Mutating a nanobody against translation initiation factor IF-1

The starting design was a nanobody of 125 residues, and it sat with its CDR3 loop across the strands and a short helix of its target, translation initiation factor IF-1 from the Patescibacteria group. Nothing you will see here was measured: the structures and the effects on binding all came from a model that predicts structure.

The target sequence: MSDQKQKEDGTIIDALPDTKFKVKLNDGREILAYLAGKMRINYIKVMIGDKVTLELSPDGTKGRIIFRK

The starting nanobody: QVQLQESGGGLVQAGGSLRLSCAASGGTVSDYAMGWFRQAPGKEREFVAASSRSGRSTYYADSVRGRFTISRDNAKNTVYLEMNSLKPEDTAVYYCAAENRDDDLLLEEDFAYFWGQGTQVTVSS

Backbone model:
């Protein structure tokens, strides 16, 4: 079995300096996230209110946004 | 689960060269974006070099570009860091890291799930 990256859905609730975001997950957690490299190279932007899918870091403390719904 | 083991570190004079190896077991390196990081005493870990799964994309920290080369040998299930023109400021513990990816993009440090235990490189004047 390969590693399984943990994915969660959430909503962007704040835009922070250095292109970081606060995201409220559907389970109620709020985490700091940034755009994953594949979104940045494709010039995909997000704003407060957007529904997004995140991958969580191994310790669950950070997210990278991989998809804007 | 892939396991990573670095080797090839040691003591070298400034201007010298070393090649580090990162041998993988329990997984196949061609499934992974790979990277090298280093940490000197009292400093934060810093990025050194990265290779996409295929090796078609590579990227280097400014401090090592032109001197260090990341490469792969899939037959040996091993990734290398060739270090030339070494300087005392290259002294650090060097770690290899892996992120399982389904695309050919470079690894992102906070999402690298697998890390080796490190190999010491010491560059003397």
């Amino acid at each position: 079995m390969s590693d399984q990256k943990q994915k969660e859905d959430g909503t962007i609730i704040d835009a922070l300096p250095d292109t970081k975001f606060k995201v409220k997950l559907n389970d109620g957690r709020e985490i700091l996230a940034y755009l994953a490299g594949k979104m940045r190279i494709n010039y995909i932007k997000v704003m407060i209110g957007d529904k997004v899918t995140l991958e969580l870091s191994p310790d669950g403390t950070k997210g990278r946004i991989i998809f804007r719904k | 689960q892939v396991q990573l083991q670095e080797s090839g570190g040691g003591l070298v004079q400034a201007g010298g060269s070393l090649r580090l190896s990162c041998a993988a077991s329990g997984g196949t390196v061609s499934d992974y974006a790979m990277g090298w990081f280093r940490q000197a005493p009292g400093k934060e870990r810093e990025f050194v070099a990265a290779s996409s799964r295929s090796g078609r994309s590579t990227y280097y920290a400014d401090s090592v570009r032109g001197r260090f080369t990341i490469s792969r040998d899939n037959a040996k299930n091993t990734v290398y860091l060739e270090m030339n023109s070494l300087k005392p400021e290259d002294t650090a513990v060097y770690y290899c890291a892996a992120e399982n990816r389904d695309d050919d993009l470079l690894l992102e440090e906070d999402f690298a799930y697998f890390w080796g235990q490190g190999t010491q490189v010491t560059v003397s004047s």

We number residues sequentially along each chain, without an antibody numbering scheme. The nanobody's E99, E108 and D110 formed salt bridges with the target's K5, R64 and K62. Its F111 lay on the strands, L105 rested against the helix, and N100, Y113 and F114 reached toward the target's N-terminus. Each candidate was compared with the best design up to that point, which we call the parent sequence. Mutations always refer to the nanobody.

Candidate 1. We begin with F111I and F114E, both in CDR3. F111 had lain against the target's Y34, E55, L56, S57, G63 and R64, while F114 touched the target's D3. The pair was predicted to weaken binding, and was dropped. The model could not place the nanobody reliably. Isoleucine may have covered the strands less well than a flat ring, or the new glutamate may have repelled D3.

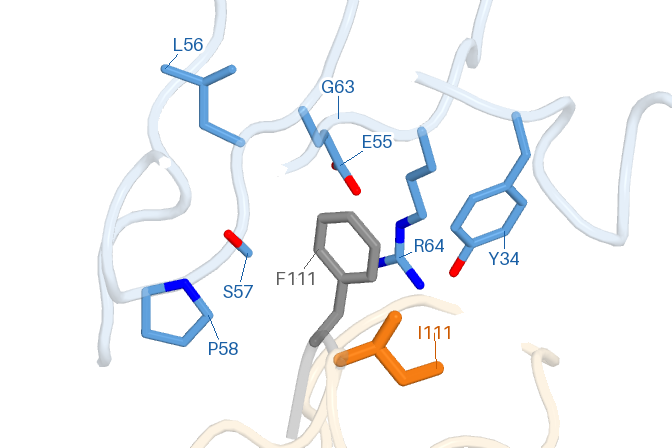
F111I, overlaid on the parent's pose near the target's Y34, L56 and R64, with the old side chain gray, the new one orange and target residues blue. These views use one predicted model apiece and draw its polar contacts as dashes; the text follows the consensus of the predictions, so the two can differ.

Candidate 2. Next came R56G in CDR2 and R101V in CDR3. R56 had no consistent contact, and R101 sat near a like charge, the target's R64. The modelled interaction got stronger, and this became the parent sequence. G56 stayed clear, V101 grazed the target's K5, and the nanobody's E108 kept its salt bridge to R64 while losing close packing there. Shedding positive charge plausibly suited this basic surface, though neither mutation can take the credit alone.

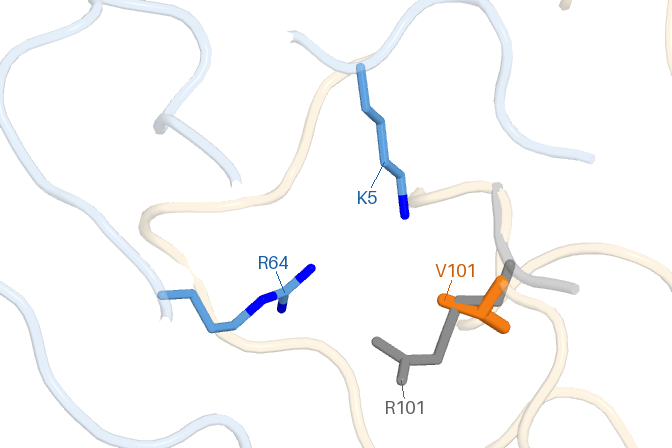
R101V beside the target's K5 and R64.

Candidate 3. This one combined E108M and D110S. E108 had a hydrogen bond to the target's Y34 and a salt bridge to its R64, and D110 rested against the target's K62. Together the mutations were predicted to be harmful, so the parent stayed. No dependable binding geometry emerged. Removing two acids from beside basic residues was a likely cause, but we cannot divide the blame.

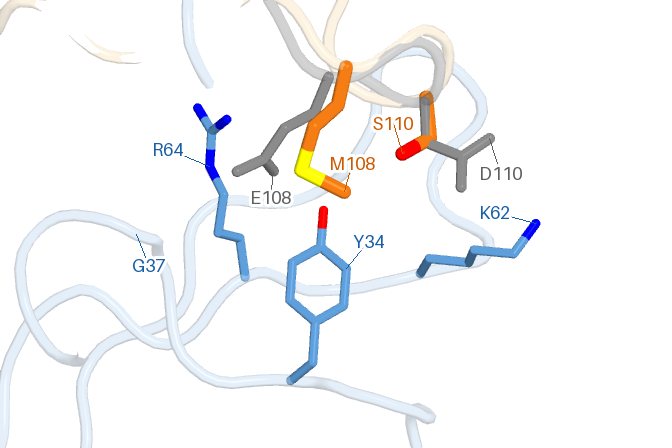
E108M and D110S, overlaid on the parent's pose near the target's Y34, K62 and R64.

Candidate 4. D103A changed a CDR3 aspartate that, in the parent sequence, formed a salt bridge with K38 on the target's helix. Predicted binding weakened, and we kept D103. The variant's placement was uncertain. Alanine has no charge to offer a lysine, which suggests that the ion pair helped hold the loop against the helix.

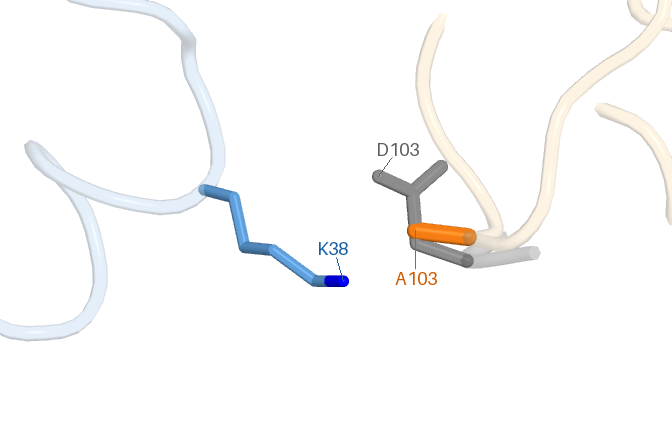
D103A next to the target's K38.

Candidate 5. F111T, on its own, replaced the ring that spanned the target's strands from Y34 to R64. The modelled interaction got much weaker, and the mutation was discarded. The model found no convincing way to seat the nanobody. Threonine is small and partly polar, and probably could not reproduce the broad, flat contact of phenylalanine.

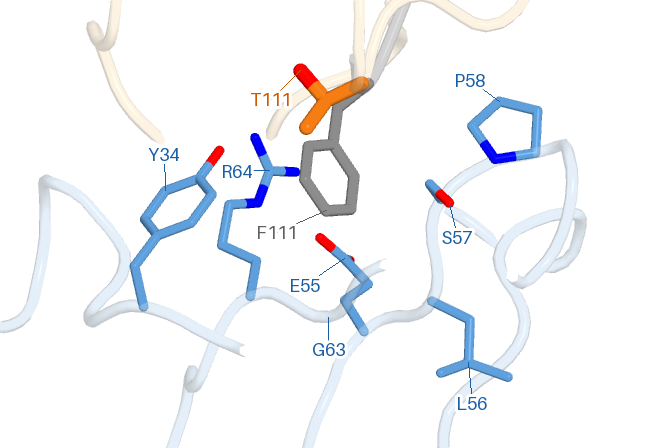
F111T, overlaid on the parent's pose among the target's Y34, L56, S57, G63 and R64.

Candidate 6. With D102L we turn to the neighbouring aspartate of D103, which also formed a salt bridge with the target's K38. This was predicted to weaken binding greatly, leaving the parent unchanged. The complex could not be modelled with confidence. Leucine is similar to aspartate in shape but uncharged, so K38 seemed to favor a cluster of acids around it.

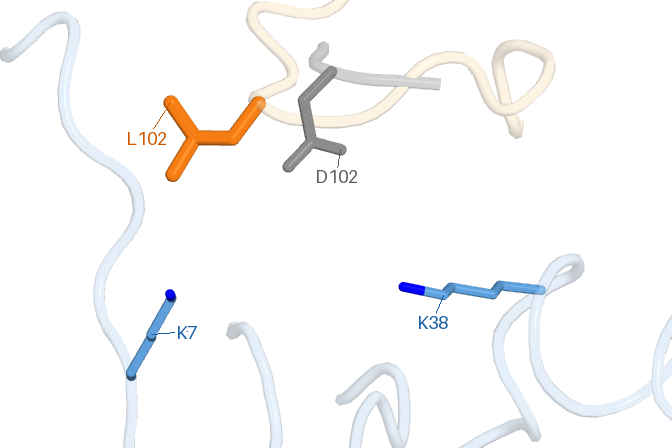
D102L near the target's K7 and K38.

Candidate 7. Here Y59F in CDR2 came with E108Y in CDR3. Y59 had no regular contact, whereas E108 engaged the target's Y34 and R64. The combination was predicted to strengthen binding, and became the parent sequence. The nanobody shifted. F59 settled against the target's R40 and I41, and Y108 lay on the target's Y34, hydrogen bonding to R40 and the L35 backbone. The nanobody's D104 gained hydrogen bonds to the target backbone at G37 and K38, and N100 reached the target's M1. In exchange, L105, F111 and Y113 lost packing against the target's K38, E55 and K5, respectively. The new grip around the helix apparently outweighed those losses and the missing salt bridge.

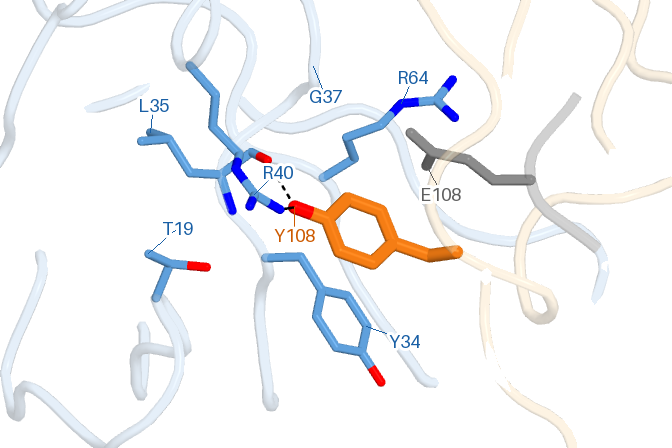
E108Y among the target's Y34, L35, R40 and R64.

Candidate 8. N100S and F111H were tried together. N100 touched the target's M1, and F111 covered the strand patch, now including the target's K62. The prediction was for far weaker binding, so neither was kept. No trustworthy pose came back. Histidine retains a ring but is smaller and more polar, which may have suited the patch poorly, although the serine could also have contributed.

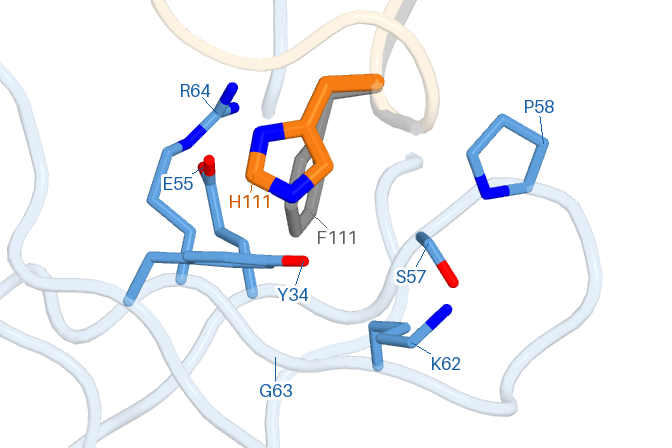
F111H, overlaid on the parent's pose near the target's Y34, S57, K62 and R64.

Candidate 9. Y108W exchanged one aromatic residue for another, at the position that touched the target's Y34 and hydrogen bonded to its L35 backbone and R40. It was predicted to be very harmful, and Y108 stayed. The model lost confidence in the complex. Tryptophan is bulkier and has no hydroxyl, so it probably could not match tyrosine's fit or hydrogen bonding.

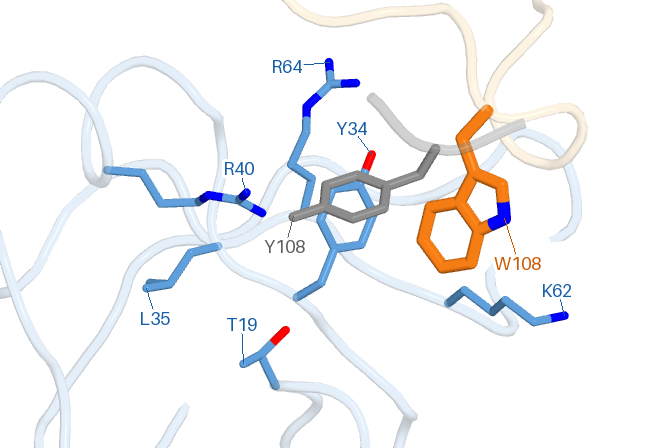
Y108W near the target's Y34, L35 and R40.

Candidate 10. This candidate paired D104S with Y108P. D104 hydrogen bonded to the target backbone at G37 and K38, and Y108 held the target's Y34, L35 and R40. The modelled interaction became far weaker, and both were rejected. The docking was unresolved. Serine removes a charge near the start of the helix, while proline removes the phenol ring and constrains the loop; either might have been enough.

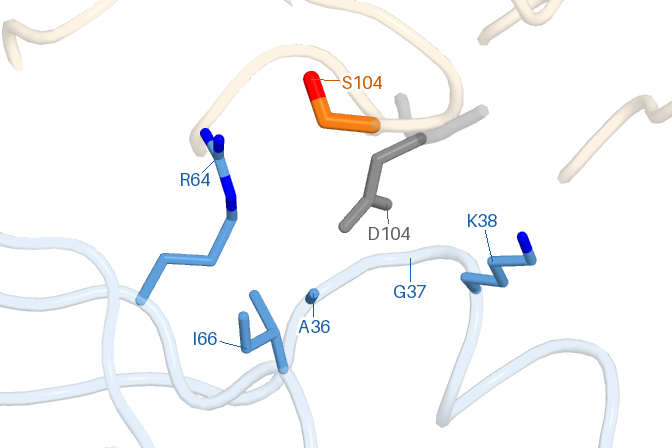
D104S by the target's A36, G37, K38 and R64.

Candidate 11. Y108E put the original glutamate back in place of the tyrosine that met the target's Y34, L35 and R40, while retaining F59. Binding was predicted to weaken, so the parent stood. The pose shifted, E108 regained the target's Y34 and R64, and the older contacts of L105, F111 and Y113 returned. Meanwhile F59, N100 and D104 lost contacts with the target's R40, M1 and G37, respectively. This comparison isolated position 108: with F59 present, tyrosine was favored, probably because it supported the arrangement around the helix.

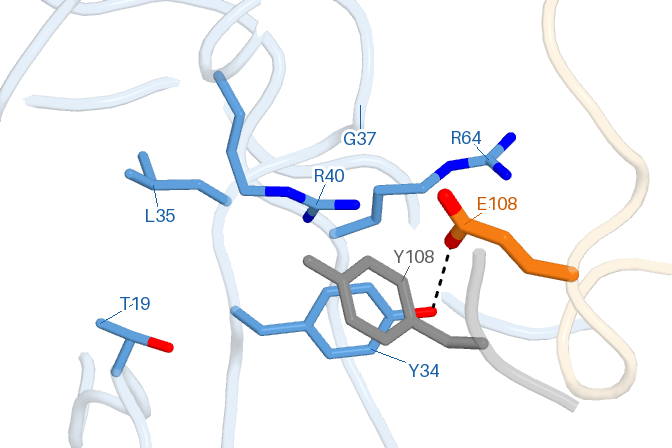
Y108E among the target's Y34, L35, R40 and R64.

Candidate 12. Now consider Y108D with Y113D. Y108 lay against the target's Y34 with hydrogen bonds to L35 and R40, and Y113 rested on the target's P58. A large weakening of binding was predicted, and the pair was set aside. There was no reliable pose to inspect. Aspartate was probably too short to replace the contacts of Y108, even near arginines, and the effect at 113 could not be separated.

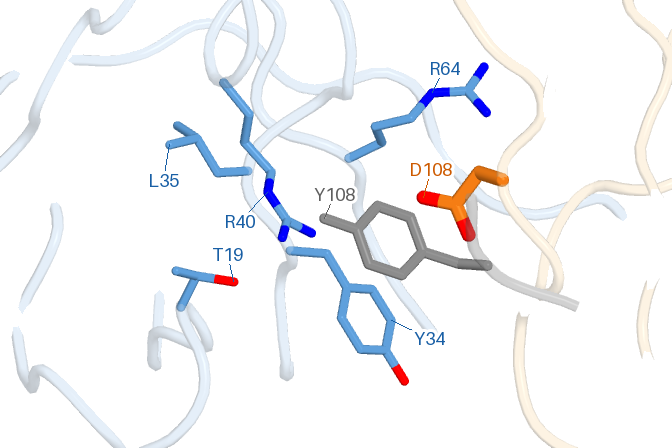
Y108D, overlaid on the parent's pose near the target's Y34, L35, R40 and R64.

Candidate 13. D31E in CDR1 was joined by D103P in CDR3. D31 made no lasting contact, and D103 formed its salt bridge with the target's K38. These mutations were predicted to be strongly harmful, and were not carried forward. The nanobody's position became uncertain. Losing the salt bridge would fit the alanine result at 103, and proline may also have distorted the loop, though D31E cannot be cleared.

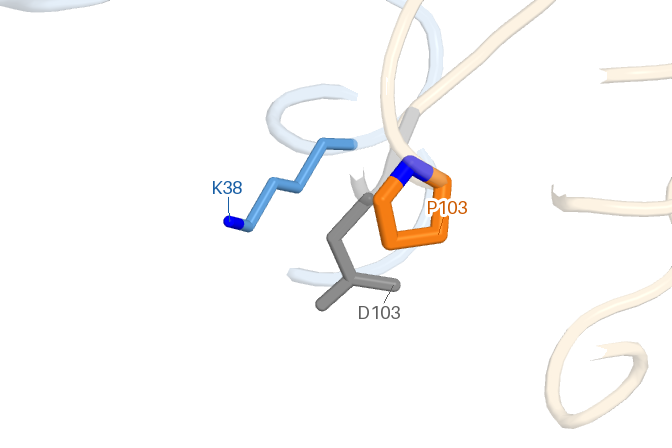
D103P, overlaid on the parent's pose beside the target's K38.

Candidate 14. Y108F and A112F each introduced a phenylalanine. Y108 had its ring on the target's Y34 and hydrogen bonds to L35 and R40, while A112 only brushed the target's P58. The modelled interaction got very much weaker, and the parent remained. The model settled on no clear arrangement. Loss of the tyrosine hydroxyl was one plausible reason, and crowding by a large ring at 112 was another.

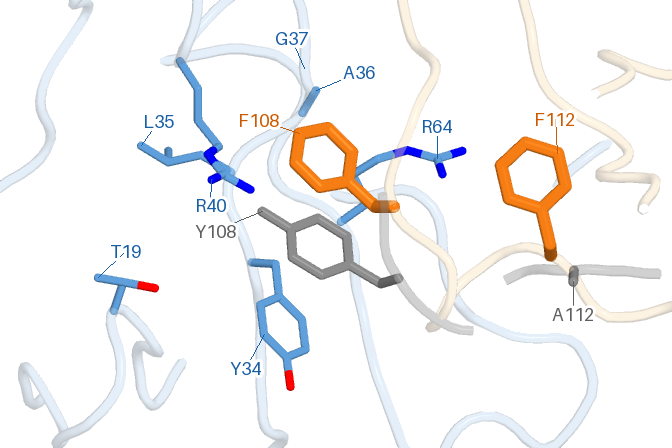
The Y108F and A112F candidate near the target's Y34, L35, R40 and R64.

Candidate 15. N100K and Y113S changed residues that touched the target's M1 and P58, respectively. They were predicted to weaken binding sharply, so we kept neither. The predicted complex was too uncertain to read contacts from. Lysine may have been repelled by the target's nearby K5, or serine may have been a poor substitute beside P58.

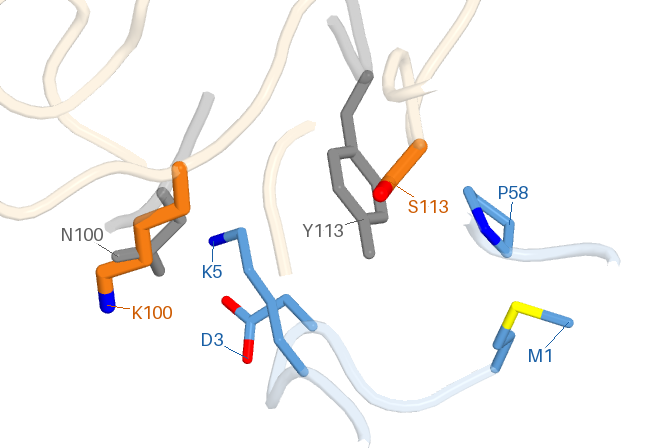
N100K and Y113S near the target's M1, D3, K5 and P58.

Candidate 16. D104S returned by itself, replacing the aspartate that hydrogen bonded to the target backbone at G37 and K38. Predicted binding was far weaker, and D104 was retained. Again the model could not place the nanobody securely. The start of a helix exposes backbone NH groups that welcome a carboxylate, and a short, neutral serine probably served them poorly. Since this mutation sufficed for a large loss, candidate 10 told us little about proline at 108.

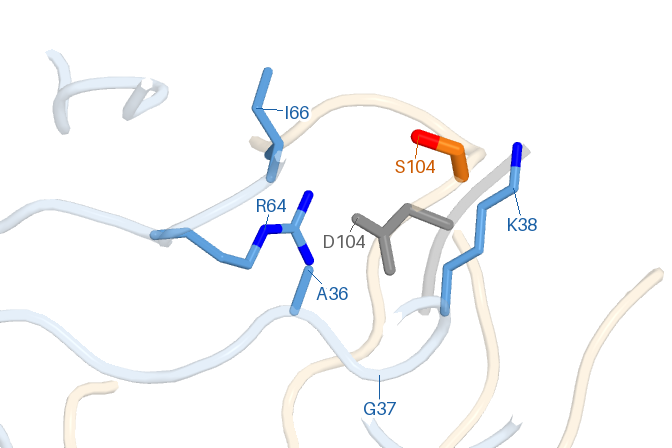
D104S beside the target's A36, G37, K38 and R64.

Candidate 17. V29F enlarged a CDR1 residue that had no persistent contact with the target. It was predicted to be helpful, and gave us a new parent sequence. F29 made no steady contact either, but the nanobody's D104 gained a salt bridge to the target's R64, and N100 let go of the target's M1. The ring may have altered packing within the nanobody, although its own contacts did not explain the gain.

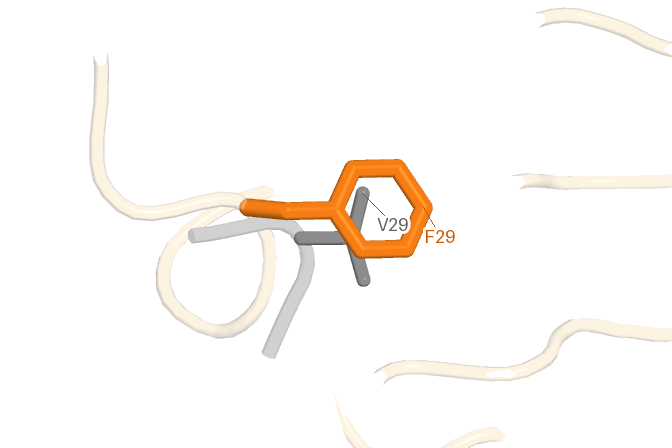
V29F, with no target residue near enough to be drawn.

Candidate 18. F111Y added a hydroxyl to the ring lying against the target's Y34, L56, S57, G63 and R64. The model predicted much weaker binding, and phenylalanine stayed. No credible pose was obtained. The site may have lacked room or a partner for the hydroxyl. Taken with the other substitutions here, this pointed to a need for both the shape and the nonpolar character of phenylalanine.

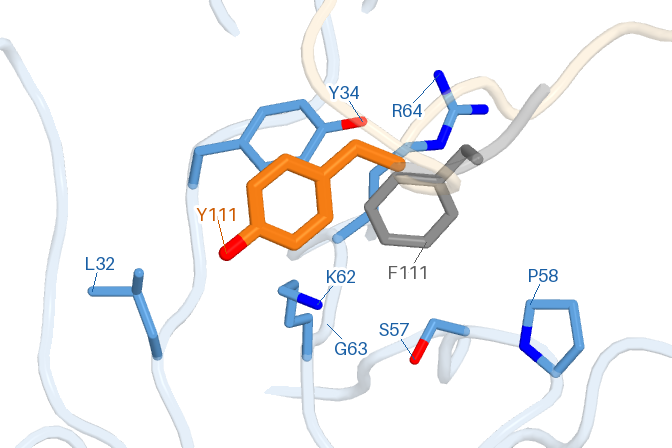
F111Y among the target's Y34, S57, K62, G63 and R64.

Candidate 19. Y113N replaced a tyrosine that rested on the target's P58 and, in this parent, hydrogen bonded to its K5. The modelled interaction got stronger, and the mutation was kept. N113 only skimmed those residues, so the contacts offered no explanation. The ring was evidently dispensable here, which cautions against blaming its loss for candidates 12 and 15.

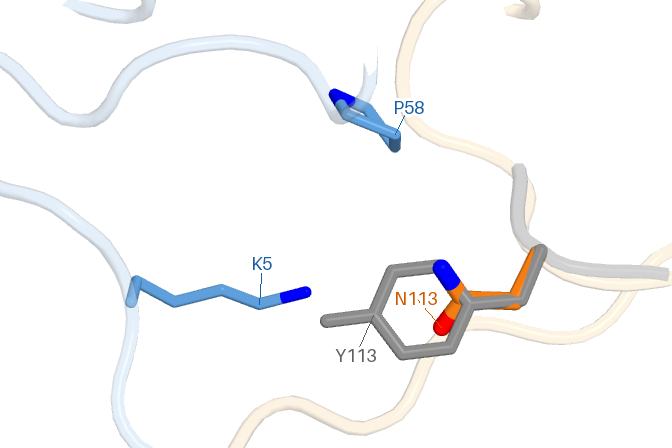
Y113N beside the target's K5 and P58.

That left us with the best design overall, carrying V29F, R56G, Y59F, R101V, E108Y and Y113N. It was predicted to bind far more strongly than the starting design, with a confidently modelled interface.

The final nanobody: QVQLQESGGGLVQAGGSLRLSCAASGGTFSDYAMGWFRQAPGKEREFVAASSRSGGSTFYADSVRGRFTISRDNAKNTVYLEMNSLKPEDTAVYYCAAENVDDDLLLYEDFANFWGQGTQVTVSS

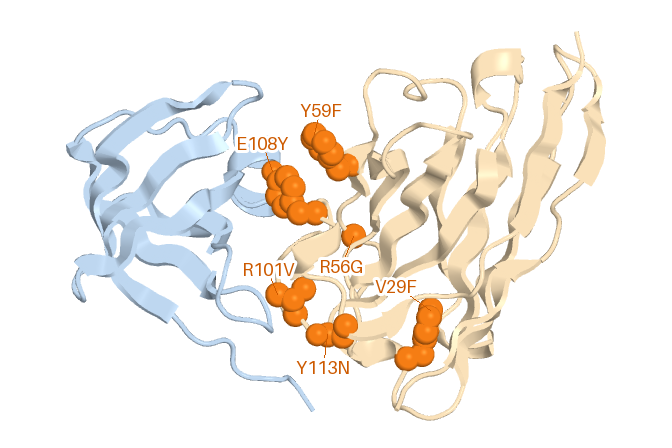
The whole final complex, with the target pale blue, the nanobody pale orange and side chains that differ from the start as orange spheres.

So what does this target want from a binder? The predictions favored two specific aromatic residues in CDR3: phenylalanine at 111, lying across the target's Y34, L56, S57, G63 and R64, and tyrosine at 108, resting on the target's Y34 and hydrogen bonding to its L35 backbone and R40. Around the helix they favored aspartates, with D103 pairing with the target's K38 and D104 meeting the target's G37 and K38 backbone and R64. D102 also appeared worth keeping, although it made no steady contact in the final model.

Other contacts were never tested singly. The nanobody's F59, L105 and L107 supplied hydrophobic cover around the target's G37, R40 and I41, its E99 paired with the target's K5 and R64, and its D110 met the target's Y34 and K62. Phenylalanine at 29 and asparagine at 113 were each favored, for reasons that remained unclear.

The predictions argued against removing the aspartates at 102 to 104, against even conservative changes at 108 and 111, and, more tentatively, against positive charge at 100 or 101, near the target's K5 and R64.